# Antibody Fv design against Arabidopsis MKP1

The target is the protein-tyrosine-phosphatase MKP1 of Arabidopsis thaliana, possibly a single domain of it.

Target sequence: ECSKVADHIYVGGDAVAKDKSILKNNGITHILNCVGFICPEYFKSDFCYRSLWLQDSPSEDITSILYDVFDYFEDVREQSGRIFVHCCQGVSRSTSLVIAYLMWREGQSFDDAFQYVKSARGIADPNMGFACQLLQCQKRVHA

Starting Fv: VH: EVQLVESGGGLVQPGRSLRLSCTASGFTFSRAWMDWVRQAPGKGLEWVAEIRSSKDSYATYYAESVKGRFTISRDDSKSIVYLQMNSLRTEDTALYYCARLFYGEWYMDVWGKGTTVTVSS VL: DIQMTQSPSSVSASVGDRVTITCRASQSVSSWLNWYQQKPGKAPKLLIYYASNLQSGVPSRFSGSGSGTDFTLTISSLQPEDFASYFCQQGYSTPLTFGGGTKVEME

This is the structural model for those sequences.
Amino acid sequence: ECSKVADHIYVGGDAVAKDKSILKNNGITHILNCVGFICPEYFKSDFCYRSLWLQDSPSEDITSILYDVFDYFEDVREQSGRIFVHCCQGVSRSTSLVIAYLMWREGQSFDDAFQYVKSARGIADPNMGFACQLLQCQKRVHA
Amino acid sequence: EVQLVESGGGLVQPGRSLRLSCTASGFTFSRAWMDWVRQAPGKGLEWVAEIRSSKDSYATYYAESVKGRFTISRDDSKSIVYLQMNSLRTEDTALYYCARLFYGEWYMDVWGKGTTVTVSS
Amino acid sequence: DIQMTQSPSSVSASVGDRVTITCRASQSVSSWLNWYQQKPGKAPKLLIYYASNLQSGVPSRFSGSGSGTDFTLTISSLQPEDFASYFCQQGYSTPLTFGGGTKVEME
């Protein structure tokens, strides 16, 4: 399922990532693939891709890449594009990055951003390590 | 003023090579995707090749009719796009346009005036 | 590859006429369909992108409609500067492909 979680941001899993018609019908121009070791860039010539290599593990450090991800989301927004962010299931890794972006862009608390994303995509469920990391960086992202 | 100016066209015999250049000005060239489109005399438009920006690792894409024979490249420091055309055939005869593809959007919002390539014996 | 078929190949019209040009894709291109105008001896000029969005500086007498496989470019009241060839182009899938063109000429 392809979920719109912000004006220019959509989230889903591998099933959506490999379905060109769903992506094109939602006006997707850019793809952020959180799981480059697992999922290939299925339609290289038809979208702009960026790949990350994130494990769905509490020990995976996502805070070190957040501002690069924010840059990419902002580049897409500035050119009026739409970005599809995915991992395998669209539950933990991809949703964690979107939650972080909403915290930074909109000034939302982790709890508010999480509930916002969860209201748009009910299966959103960052692993405990990602949740802890985002809670810890909340004051820095808001500063 | 946004401009694209093509050069390097001419008359060549089949099997020979030519290199086209497209000089860009008036916009941030390093962020743009650049395409070549050709138009045979009295015919429609045919997409030929595309080169993306440094953020996309300068990825290149080609029409099947030119794959293996043509190479698109760019020099961001000079704001120039090149099209190296090898093993030219008579069916490559066309007016070759350089165009800016709107970043990630797949329409061409700026075109040059073109440079003519004629391939004949 | 997605084949783009335009009709008619030419149309004779007078200033003030309503002109309709159609474009059909061999498979769905959603709304990823663009229209270009090309005057004799000149480079193509973008008119419409994403099926119905008017490019900046293009007169409002031009409009685009359609989605999926069938698209229409309409000139509501033809002006002297509108005698030209018109091309559709799909942006759904690489390779990008163009229709064969429609020549709008003076009756």

The site is largely polar, with helical residues (K20, K24, N25, K44 to D46, D75, Q79) alongside loop residue T29 and strand residue C48. Binder residues carry H: (heavy) or L: (light) and are numbered sequentially along each chain; target residues have no prefix. Nothing here is measured in the lab: both structures and outcomes are computed.

## 1. H:55 and H:102

Against the starting design, the variant with K to Q at position H:55 and F to Y at position H:102 loses on predicted affinity. H:K55 forms a salt bridge with D75, while H:F102 only grazes Q79. The variant cannot be placed reliably on the target. Losing the positive charge may hurt, but so may the tyrosine, and the start remains the working design.

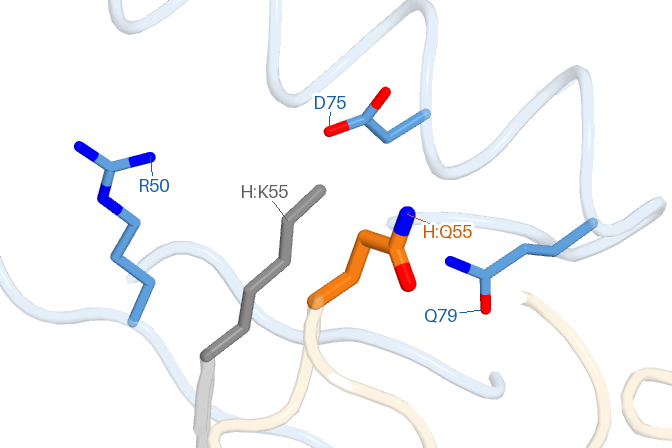
K to Q at position H:55, with the old side chain gray, the new one orange, and target residues R50, D75 and Q79 blue. In every panel, a dashed line is a polar contact in that particular model; only those that persist from model to model count as bonds in the text.

## 2. H:104 and L:32

With G to N at position H:104 and W to Y at position L:32, modelled binding surpasses that of the working design. In CDR-H3, glycine hardly reaches T29, whereas asparagine rests against it and hydrogen-bonds to the S80 backbone. The smaller L:Y32 gives up G27 and T29 but keeps the packing and backbone bond at K24. A polar side chain reaching the S80 loop plausibly helps, though neither mutation is isolated. Both are carried forward.

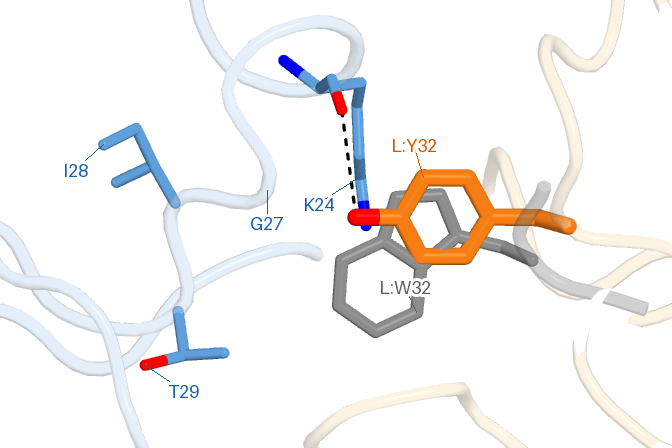
W to Y at position L:32, with K24, G27, I28 and T29.

## 3. H:61

The variant with Y to W at position H:61 is predicted to bind much like the working design. Either ring at this framework position lies against K44 and S45, but tryptophan lacks the hydrogen bond to the K44 backbone. Aromatic packing may matter more than that bond. Tyrosine stays.

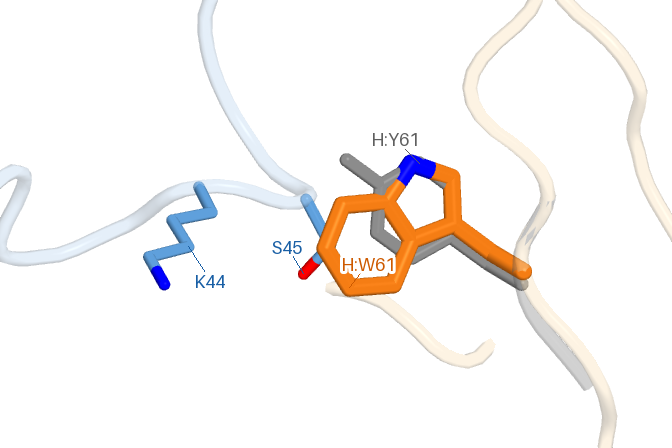
Y to W at position H:61, with K44 and S45.

## 4. H:56 and H:101

With D to E at position H:56 and L to Y at position H:101, predicted binding goes down. The longer glutamate reaches C48, while H:101 makes no lasting target contact either way. H:W106 shifts from D46 to K24 and T29, suggesting that the bulky tyrosine may rearrange CDR-H3. The pair is dropped.

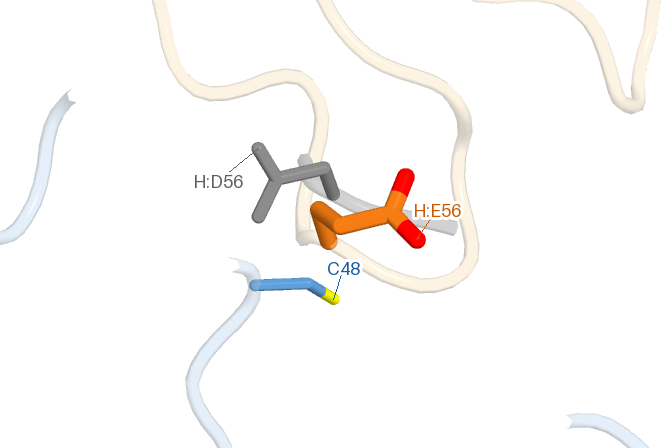
D to E at position H:56, with C48.

## 5. H:59 and H:104

With A to Y at position H:59 and N to H at position H:104 introduced, computed affinity rises. Histidine keeps the T29 contact, adds packing against S80 and bonds to the backbone of Q79 instead of S80. Its flat, polar ring may fit this surface better than an amide. H:59 stays off the target but could act by shaping CDR-H2. Both join the working design.

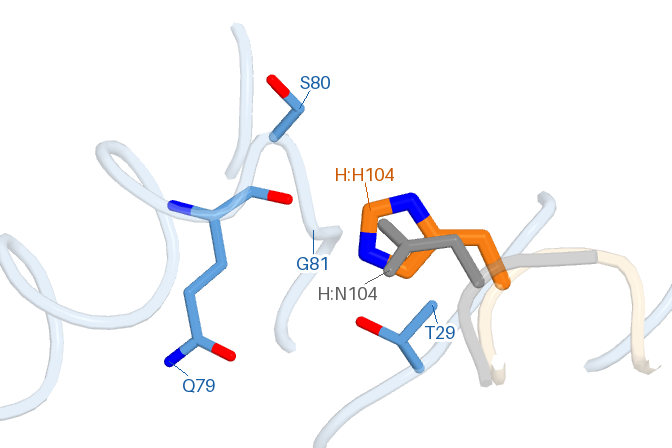
N to H at position H:104, with T29, Q79, S80 and G81.

## 6. H:31 and H:56

For R to G at position H:31 plus D to E at position H:56, predicted affinity is flat. Neither residue at H:31 engages the target steadily. H:D56 already touches C48 in this working design, and glutamate does the same. The H:K55 salt bridge to D75 disappears, perhaps offset by new packing from H:Y61 and H:Y103. The working design is unchanged.

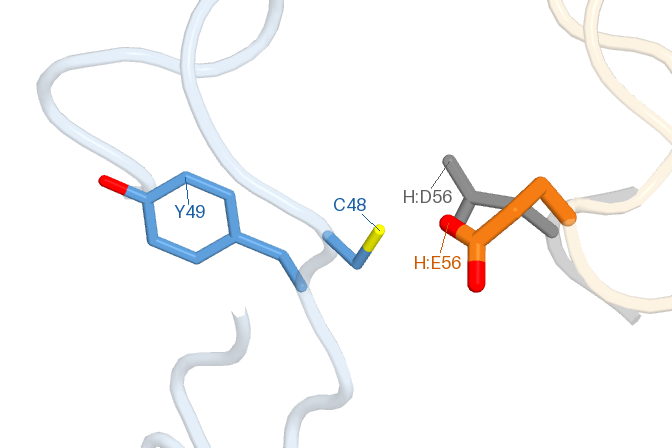
D to E at position H:56, with C48 and Y49.

## 7. H:59, H:102 and H:104

Against the working design, the variant with Y to A at position H:59, F to Y at position H:102 and H to N at position H:104 loses heavily on predicted affinity. H:N104 bonds to the Q79 and S80 backbones but lacks histidine's packing against S80, and H:Y102 merely brushes those residues. Gains elsewhere, including a salt bridge from H:R31 to E78, do not compensate. Undoing variant 5 probably explains part of the drop, and the tyrosine may add to it. None is kept.

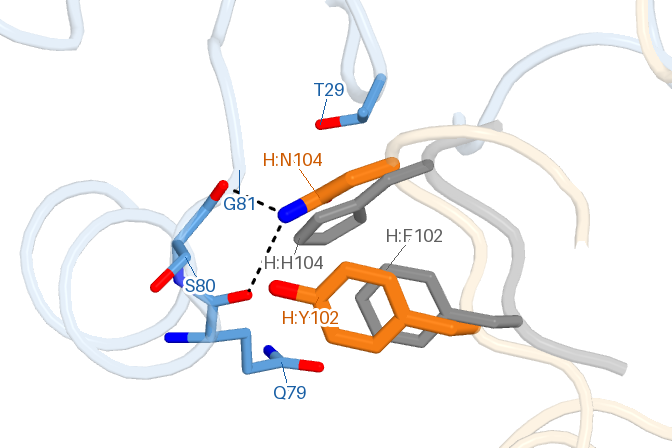
H to N at position H:104 and F to Y at position H:102, with T29, Q79, S80 and G81.

## 8. H:61

With Y to W at position H:61, now in the updated background, modelled binding resembles that of the working design. Tryptophan retains S45 and trades the K44 backbone bond for packing against that residue. The position seems to accept either ring, and tyrosine remains.

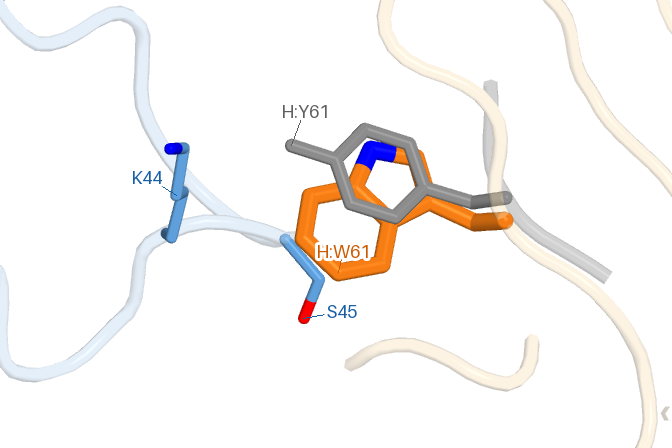
Y to W at position H:61, beside K44 and S45.

## 9. H:56, H:59 and H:104

The variant with D to E at position H:56, Y to A at position H:59 and H to N at position H:104 is predicted to bind worse than the working design. H:56 still meets C48. Asparagine again swaps S80 packing for a backbone bond, and H:R52 loses its bond to the F47 backbone. This supports the H:Y59 and H:H104 pair without separating their roles. The variant is set aside.

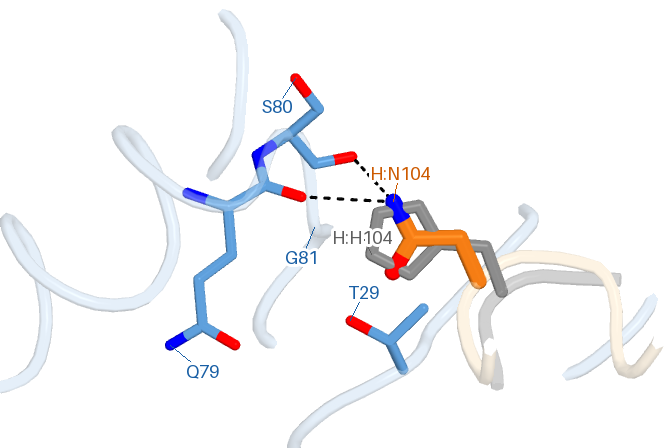
H to N at position H:104, with T29, Q79, S80 and G81.

## 10. H:56 and L:50

With D to E at position H:56 and Y to D at position L:50, predicted binding goes up slightly. H:56 stays against C48, now joined by H:Y103, while L:50 has no stable target contact before or after. Since variants carrying H:E56 have also tied or lost, the gain may come from L:D50 or the combination; the contacts do not settle it. Both are carried forward.

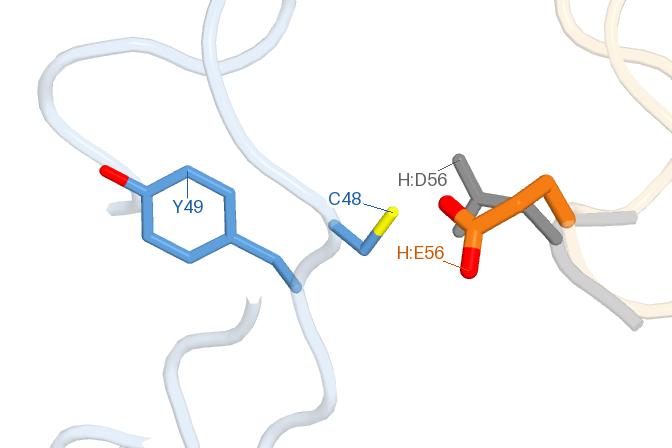
D to E at position H:56, beside C48 and Y49.

## 11. H:64 and L:30

With E to D at position H:64 and S to T at position L:30 introduced, computed affinity holds steady. Framework position H:64 stays out of the interface. Threonine, with its extra methyl, replaces serine's hydrogen bond to N25 with packing against S21 and N25, while H:R52 and H:Y61 release the K44 backbone. These changes may cancel, and neither mutation is kept.

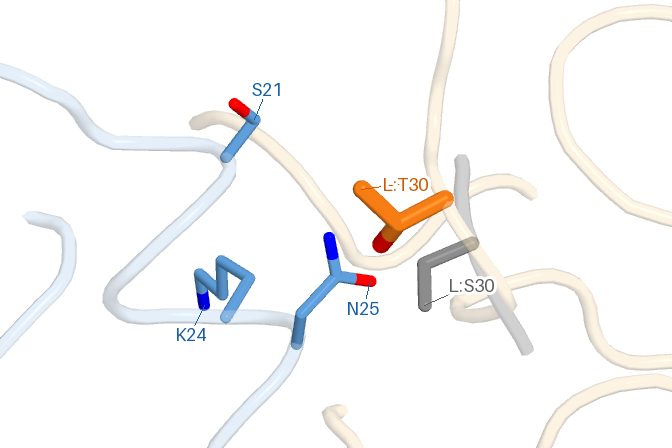
S to T at position L:30, with S21, K24 and N25.

## 12. H:57 and L:30

For S to Y at position H:57 plus S to T at position L:30, predicted affinity comes out level. H:Y57 reaches R50 with a hydrogen bond that serine does not make, and L:T30 again exchanges the N25 bond for packing. H:Y61 loses its K44 backbone bond, possibly offsetting the gain. The working design stands.

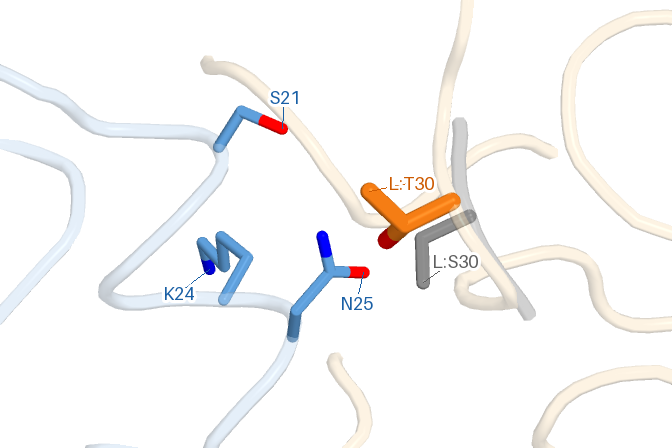
S to T at position L:30, beside S21, K24 and N25.

## 13. L:94

Against the working design, the variant with T to F at position L:94 loses by a wide margin on predicted affinity. This CDR-L3 threonine nestles against S45 and hydrogen-bonds with both S45 and D46. Phenylalanine has no hydroxyl and is probably too large for this polar spot, although no reliable bound structure emerges to confirm it. Threonine stays.

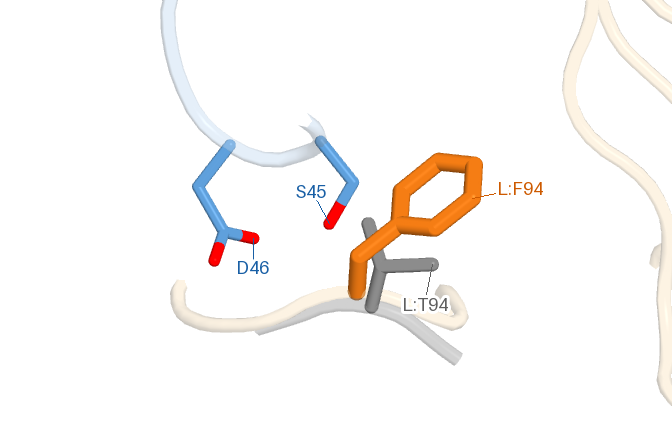
T to F at position L:94, with S45 and D46.

## 14. H:32

With A to S at position H:32, modelled binding resembles that of the working design. Neither small side chain holds a target contact from this CDR-H1 position. H:Y61 loses its K44 backbone bond, again at no apparent cost. Alanine is retained.

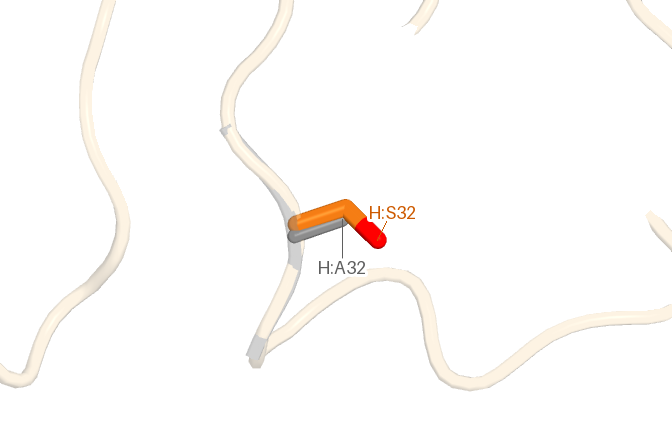
A to S at position H:32, with no target residue near enough to draw.

## What the predictions favor

Variant 10 is the best overall, with far better predicted binding than the start and a moderately confident interface. It carries H:E56, H:Y59, H:H104, L:Y32 and L:D50.

Final Fv: VH: EVQLVESGGGLVQPGRSLRLSCTASGFTFSRAWMDWVRQAPGKGLEWVAEIRSSKESYYTYYAESVKGRFTISRDDSKSIVYLQMNSLRTEDTALYYCARLFYHEWYMDVWGKGTTVTVSS VL: DIQMTQSPSSVSASVGDRVTITCRASQSVSSYLNWYQQKPGKAPKLLIYDASNLQSGVPSRFSGSGSGTDFTLTISSLQPEDFASYFCQQGYSTPLTFGGGTKVEME

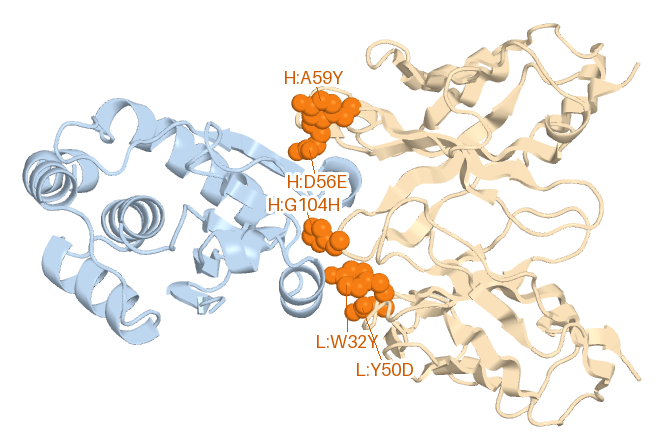
The final complex, with the target pale blue, the binder pale orange, and side chains that differ from the start as orange spheres.

The predictions favor a small hydroxyl-bearing residue at L:94 facing S45 and D46. They also favor histidine at H:104 against T29, Q79 and S80, together with tyrosine at H:59. Aromatic rings at L:32 and L:92 cover K24, and either tyrosine or tryptophan serves at H:61 beside K44 and S45. H:R52 bonds to the backbone of K44, S45 and F47, H:W33 and H:Y103 cover C48, and H:W106 lies against D46, though these binder positions, like L:92, are untested.

The changes to avoid are a bulky hydrophobe at L:94 and reverting H:59 and H:104 together. Tyrosine at H:101 or H:102 and glutamine at H:55 are also suspect, but are seen only alongside other mutations.